User: A tryptophan in a loop of the target lies against two helices of a 65-residue minibinder. The target is protein UPS2 from Botryosphaeriaceae, or possibly one domain of it.

Target sequence: MKIFSTSHDFNYSWDEVSVNNWRKYCPWNEKTPHVIAVDTISRHVDPTTGILRTERLITCKQSAPKWLASFLGGQEVSHVYETSYVDPKSKKVTMTSVNMTWSDLLSVRETVVYKPSAAAPHAKTTFEQNAQIVALCGGWQKVKNSIEQFTVERFQQNATRGREGFEMVLEMSRRAFAQERELRKMHTAKI

Starting binder: GYDEEEVMRLYREWLRIERRIKRGEDTPEDRARRRQLRARLIVIFEYYDDDPGKLGQIVGSIFFQ

This is the structural model for those sequences.
Amino acid sequence: MKIFSTSHDFNYSWDEVSVNNWRKYCPWNEKTPHVIAVDTISRHVDPTTGILRTERLITCKQSAPKWLASFLGGQEVSHVYETSYVDPKSKKVTMTSVNMTWSDLLSVRETVVYKPSAAAPHAKTTFEQNAQIVALCGGWQKVKNSIEQFTVERFQQNATRGREGFEMVLEMSRRAFAQERELRKMHTAKI
Amino acid sequence: GYDEEEVMRLYREWLRIERRIKRGEDTPEDRARRRQLRARLIVIFEYYDDDPGKLGQIVGSIFFQ
Repeated sequence: MKIFSTSHDFNYSWDEVSVNNWRKYCPWNEKTPHVIAVDTISRHVDPTTGILRTERLITCKQSAPKWLASFLGGQEVSHVYETSYVDPKSKKVTMTSVNMTWSDLLSVRETVVYKPSAAAPHAKTTFEQNAQIVALCGGWQKVKNSIEQFTVERFQQNATRGREGFEMVLEMSRRAFAQERELRKMHTAKI
Repeated sequence: GYDEEEVMRLYREWLRIERRIKRGEDTPEDRARRRQLRARLIVIFEYYDDDPGKLGQIVGSIFFQ
């Protein structure tokens, strides 16, 4: 078993982060080119708690060497199942993901939390990311360890790109809002 | 050293046989092939004892592709 954990503060309020979180996989986000589809399976608000629960299927492009692709029968995509909870009362977004592709041989479980920064709760959001990687395949323990280590390293690379992509989404949203406000002021001044 | 694509292919075949054994779907031919693969894979994996990072690239790529 290998564990990956990281923390990062975004210079955006929790309200900005929570509103834009669903947009981080938009087709125009150049930092997540491996994500080719995002399908919402369910979405509902618990009437007692106000918590928004969303289930998504994320489809990723899988680059296989030609010899491996022909051997596997041409599988070229992978699937990730994601469950998320947005609690507006406690200001907490929790996202849990598991791999569906190859899940009987390799398990990757991820949890992401967005909450207001303790240091600057109105201006910054704390991002916490934890992943557990387990090789379930039979065979040699040293080979399992090598697979887990390789997977952790690739996960870390993809996690860095994903965070950069979300930073771009947040900046674009803030810029667009600023432009819209400026145009409204010009329109109102003309009246 | 070893041809990395051949190592990946041998280990992939090993995993397929292990999966059939786990399901109770293995044949005597599968078990015979498994013995052949084990004998070869032991030598290959011992060669990589001093380079576990390279071994991880070779066998871990199965799950990434």

How are mutants of this binder compared?

Advisor: Each is made from the best design so far and judged against it. All structures and binding outcomes here come from computation, not measurement.

User: What does Arg12→Leu do in the binder's first helix?

Advisor: Arg12 lies against the target's Leu68, Leu72 and Trp102. With leucine, predicted binding is much stronger, and the replacement is kept. Leu12 touches target Leu68, Phe71 and Leu72, a greasy patch that probably suits it better than a long, charged side chain.

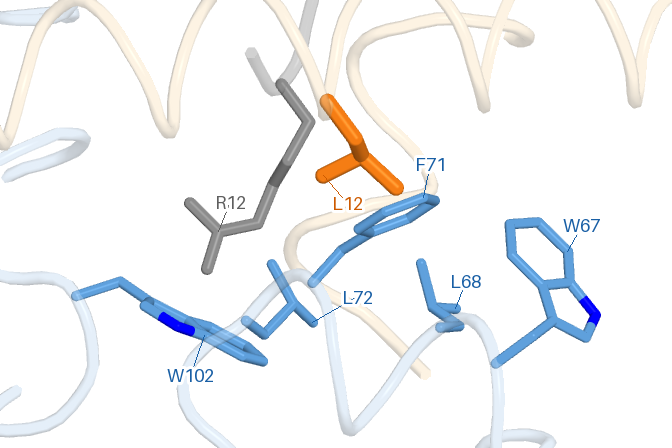
Arg12→Leu, with the old side chain gray, the new one orange, and target Trp67, Leu68, Phe71, Leu72 and Trp102 blue. Throughout, dashed lines are the polar contacts of just the one model drawn; the text follows the consensus of the predictions, so the two can differ.

User: And Leu15→Arg, one turn along?

Advisor: Leu15 touches target Cys137. Predicted binding is weaker, so leucine stays. The arginine hydrogen-bonds to the target backbone at Asp104 and Leu136 and meets Leu105, Cys137 and Gly138, but this may not repay the cost of partly burying a charge.

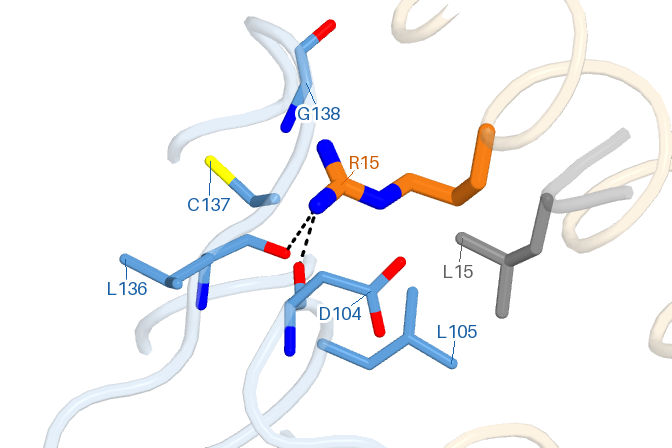
Leu15→Arg among target Asp104, Leu105, Leu136, Cys137 and Gly138.

User: What about Leu41→Phe in the second helix?

Advisor: Leu41 rests on the target's loop tryptophan, Trp140. This mutant has much weaker predicted binding. Phenylalanine still reaches Trp140, but binder Ile42 no longer does, suggesting that the larger ring upsets the fit around the tryptophan.

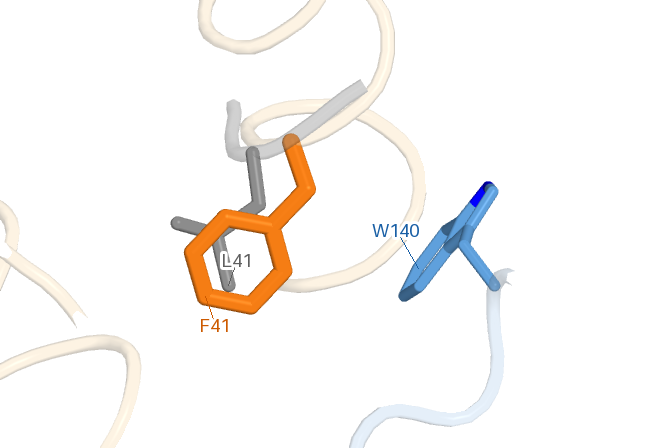
Leu41→Phe beside target Trp140.

User: How does Leu55→Ser fare in the third helix?

Advisor: Leu55 sits against target Ser146. Serine makes predicted binding much weaker, and the complex cannot be modelled reliably. A small polar group may leave too little nonpolar bulk here.

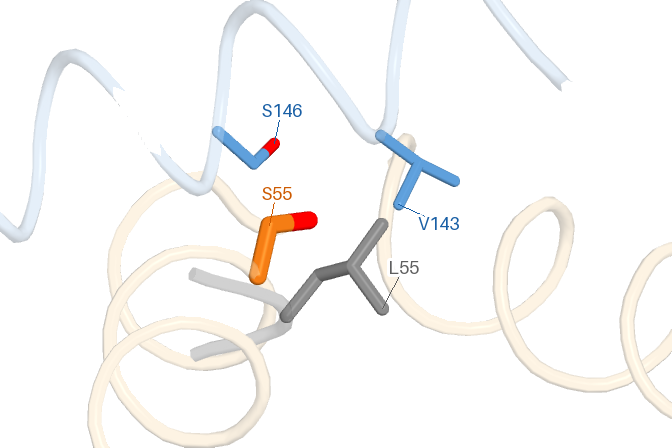
Leu55→Ser overlaid on the earlier design's pose, near target Val143 and Ser146.

User: And Ile62→Pro in the same helix?

Advisor: Ile62 only grazes target Trp102. Predicted binding is much weaker, with no trustworthy placement of the binder. Proline lacks the backbone hydrogen that a helix uses for bonding, so it probably distorts this stretch.

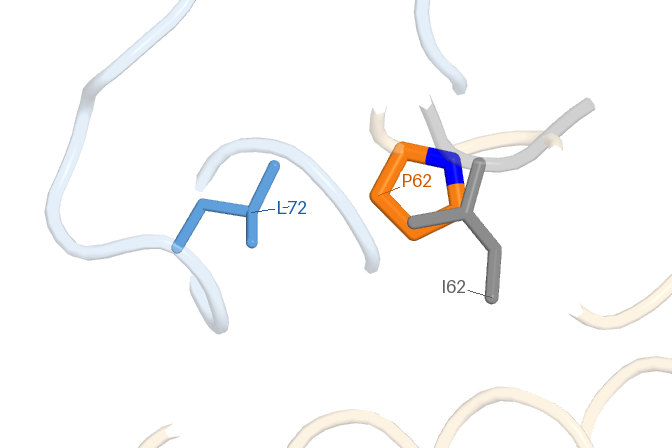
Ile62→Pro with target Leu72.

User: What happens with Asp49→Leu?

Advisor: Asp49, in the loop between the binder's second and third helices, forms a salt bridge with target Lys142. The replacement weakens predicted binding. Leucine still touches the lysine but cannot pair with its charge, which likely explains the loss.

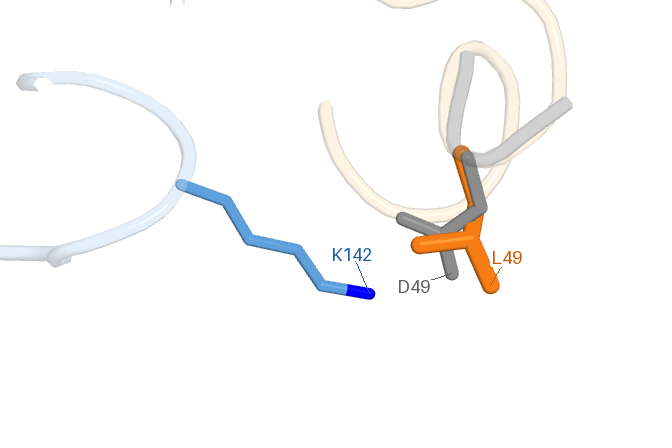
Asp49→Leu next to target Lys142.

User: What about Gln65→Ile at the binder's C-terminus?

Advisor: Gln65 contacts target Ala64 and Leu68. Predicted binding is about the same, so glutamine stays. Isoleucine lies against target Ser63 and Ala64, apparently an even trade.

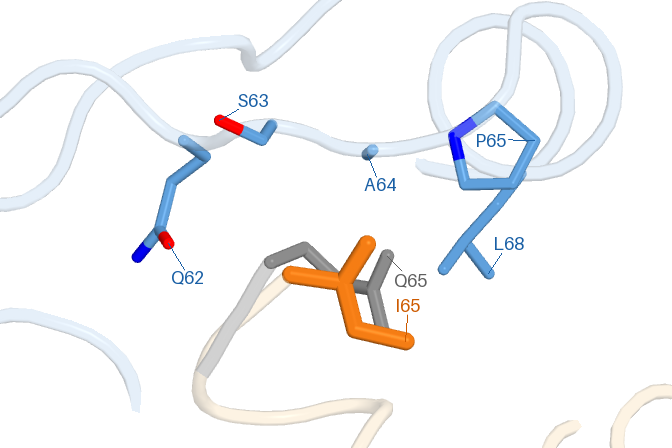
Gln65→Ile near target Gln62, Ser63, Ala64, Pro65 and Leu68.

User: And Gln57→Arg in the third helix?

Advisor: Gln57 leans on target Phe150. There is little change in predicted binding, and the replacement is not kept. Arginine meets the same ring, perhaps using its hydrocarbon stem much as glutamine does.

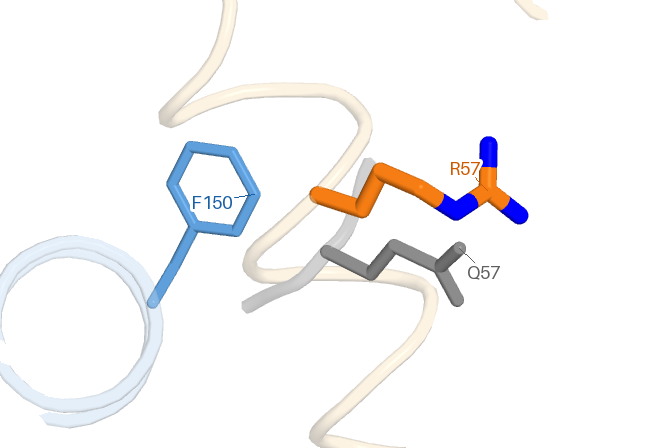
Gln57→Arg beside target Phe150.

User: What does Ser61→Glu do, a turn further on?

Advisor: Ser61 also touches target Phe150. Binding is predicted to be weaker. Glutamate trades that contact for a salt bridge with target Arg154, while binder Phe64 loses target Leu106. The charge pair may be worth less than the lost packing.

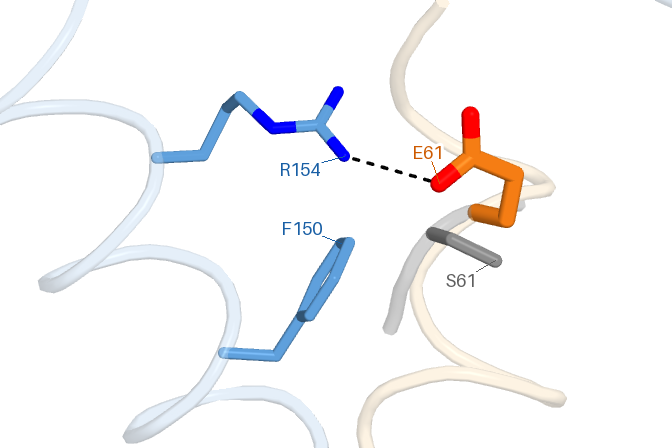
Ser61→Glu with target Phe150 and Arg154.

User: How about Glu46→Val in the second helix?

Advisor: Glu46 makes only glancing contact with target Lys142. Predicted binding is much weaker with valine, and no dependable complex emerges. The contacts do not explain this, though valine's poor fit to helices could contribute.

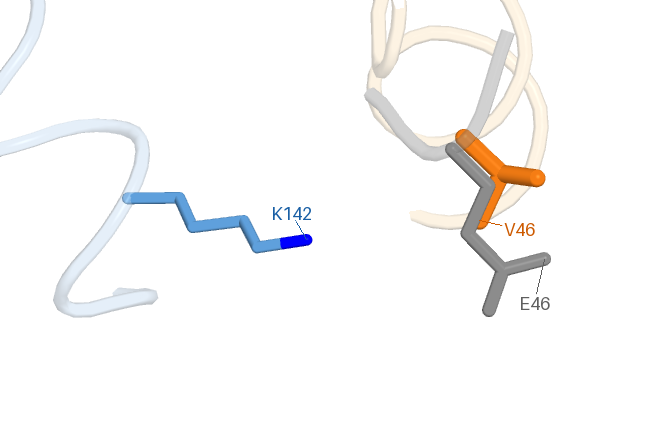
Glu46→Val near target Lys142.

User: And its neighbour, Phe45→Asn?

Advisor: Phe45 presses against target Trp140 and Val143. The mutant's predicted binding is much weaker, and its position on the target is uncertain. Small, polar asparagine probably cannot cover this hydrophobic surface as the ring does.

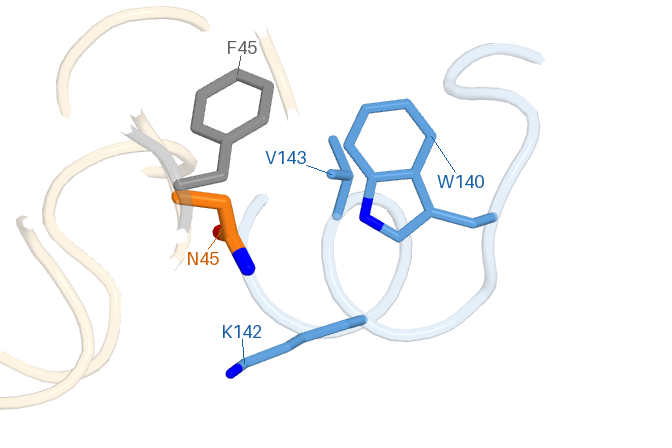
Phe45→Asn with target Trp140, Lys142 and Val143.

User: What comes of Ile42→Asp in that helix?

Advisor: Ile42 also lies against target Trp140. Predicted binding is stronger, and Asp42 joins Leu12 in the best design so far. Aspartate hydrogen-bonds to Trp140, while binder Tyr11 gains contact with that tryptophan and binder Val59 with target Val143. Tryptophan's ring carries an NH donor, so an acceptor may help hold it among its nonpolar neighbours.

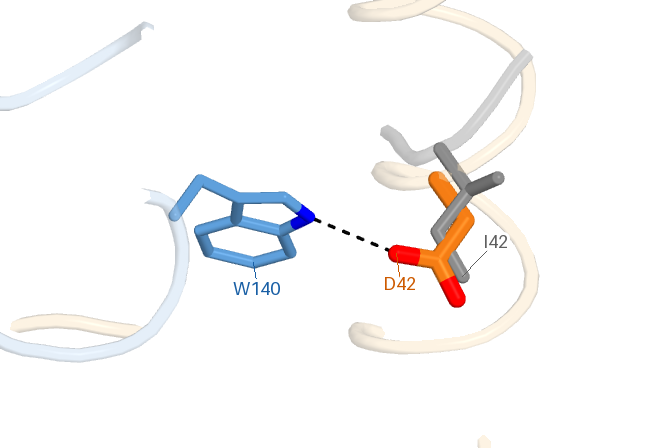
Ile42→Asp beside target Trp140.

User: What does Gln57→Phe do?

Advisor: Gln57 still rests on target Phe150. Predicted binding is essentially unchanged, so glutamine remains. Phenylalanine touches the same ring, and since arginine also makes little difference, this position seems tolerant.

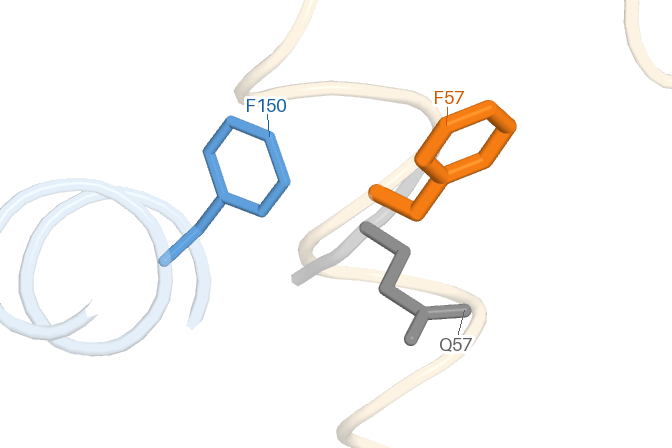
Gln57→Phe next to target Phe150.

User: And Leu12→Ala, back in the first helix?

Advisor: Leu12 now contacts target Phe71 and Leu72. Alanine gives stronger predicted binding and is carried forward with Asp42. It merely brushes the patch, but binder Leu15 gains target Cys137, and binder Arg19 reaches target Leu105 and hydrogen-bonds to the backbone of Leu72. The order of alanine over leucine over arginine suggests that a small, uncharged residue lets the helix settle better.

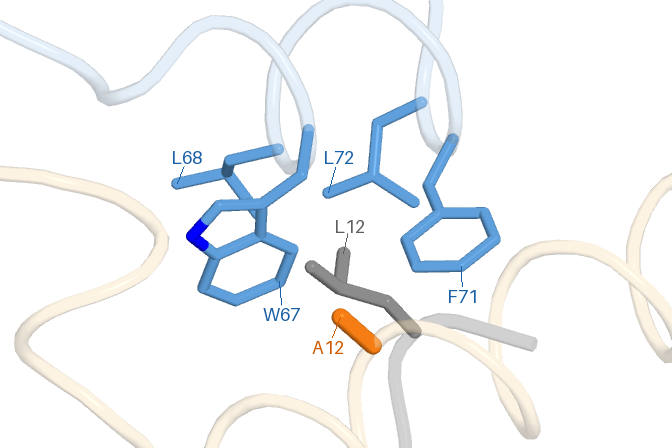
Leu12→Ala facing target Trp67, Leu68, Phe71 and Leu72.

User: How does Leu55→Phe fare?

Advisor: Leu55, in the third helix, still meets target Ser146. Predicted binding becomes much weaker. The ring touches target Lys142, Val143 and Ser146, so wider contact need not mean a better fit. Taken with the serine mutant, this suggests a space sized for a medium hydrophobic side chain.

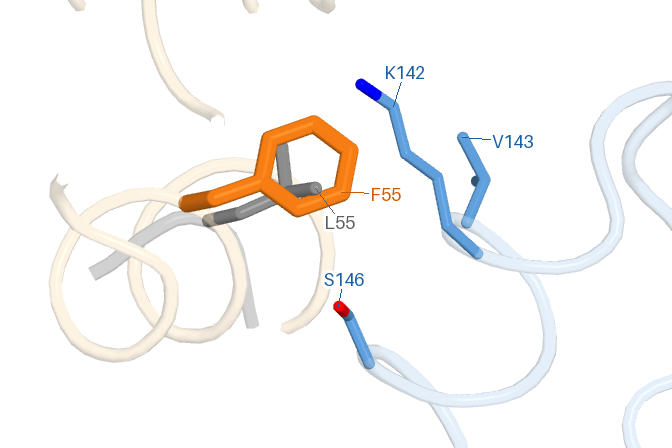
Leu55→Phe among target Lys142, Val143 and Ser146.

User: What about Arg16→Met in the first helix?

Advisor: Arg16 lies on target Phe71. Predicted binding holds about level, and arginine stays. Methionine touches target Phe71 and Trp102, but binder Arg19 loses its contacts with target Leu72 and Leu105, so the changes may cancel.

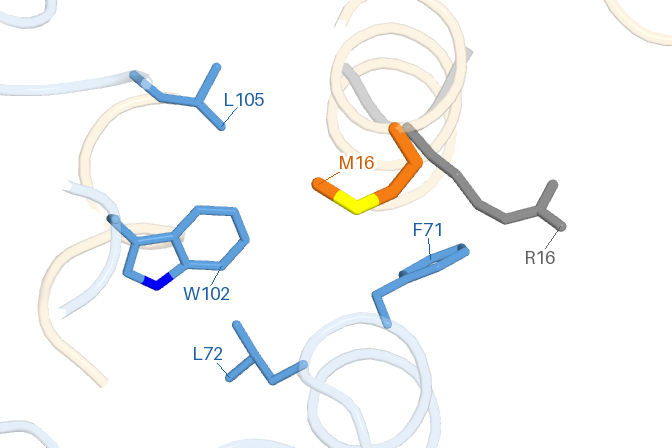
Arg16→Met with target Phe71, Leu72, Trp102 and Leu105.

User: And Val59→Ile in the third helix?

Advisor: Val59 sits against target Ile147. The result is weaker predicted binding. Isoleucine keeps that contact, but binder Gln65 loses target Leu68 and a backbone hydrogen bond to target Ser63. The extra carbon may nudge the binder's tail out of place.

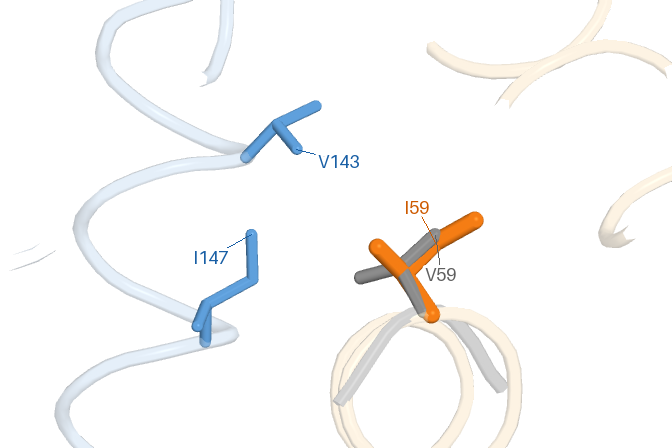
Val59→Ile near target Val143 and Ile147.

User: What happens with Phe64→Met in that tail?

Advisor: Phe64 touches target Leu106, Phe150 and Thr151. Predicted binding hardly moves, so phenylalanine is retained. Methionine keeps Phe150 and meets target Ser63 and Arg154, suggesting that a flexible nonpolar chain can find a comparable fit.

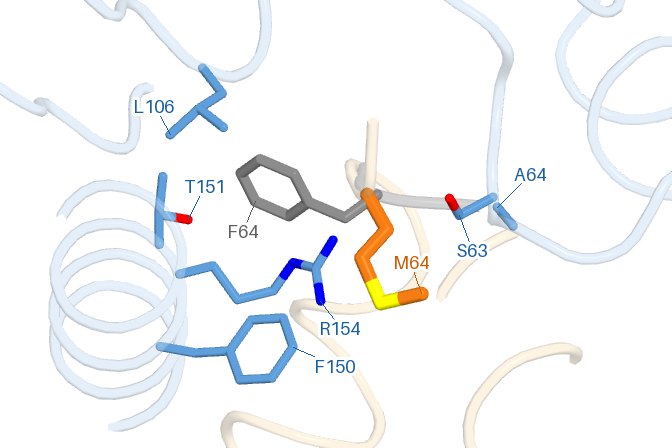
Phe64→Met with target Ser63, Ala64, Leu106, Phe150, Thr151 and Arg154.

User: Which design is best overall?

Advisor: It is the one carrying Arg12→Ala/Ile42→Asp, whose predicted binding is much stronger than the starting binder's.

Its sequence: GYDEEEVMRLYAEWLRIERRIKRGEDTPEDRARRRQLRARLDVIFEYYDDDPGKLGQIVGSIFFQ

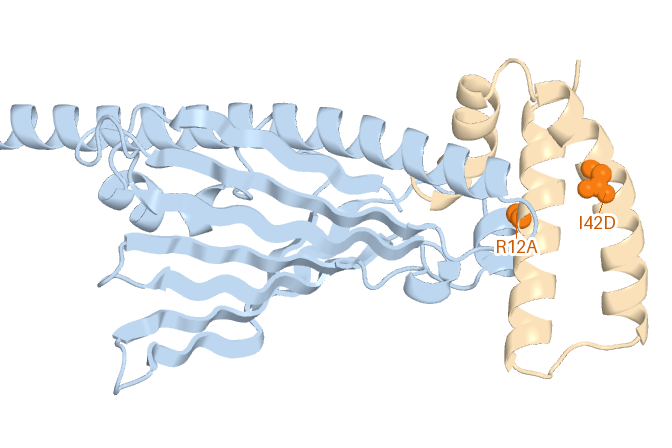
The whole complex, with the target pale blue, the binder pale orange and the side chains from Arg12→Ala/Ile42→Asp as orange spheres.

User: What does this target want from a binder?

Advisor: The predictions favor a snug, mostly nonpolar surround for target Trp140, made by binder Tyr11, Trp14, Leu41 and Phe45, with a hydrogen-bond acceptor at position 42. Along the target helix bearing Ser146 and Ile147, they favor aliphatic side chains of well-matched size, leucine at binder position 55 and valine at 59. Binder Phe63 also lies among hydrophobic target residues, though no mutant tests it.

Elsewhere on the binder, they favor a small, uncharged residue at 12, leucine over arginine at 15, and an acidic residue at 49 to pair with target Lys142. Positions 57, 16, 64 and 65 tolerate the replacements tried, without gain.

They disfavor extra bulk at binder positions 41, 55 and 59, small polar residues at 45 and 55, glutamate at 61, and residues ill suited to a helix, such as valine at 46 or proline at 62.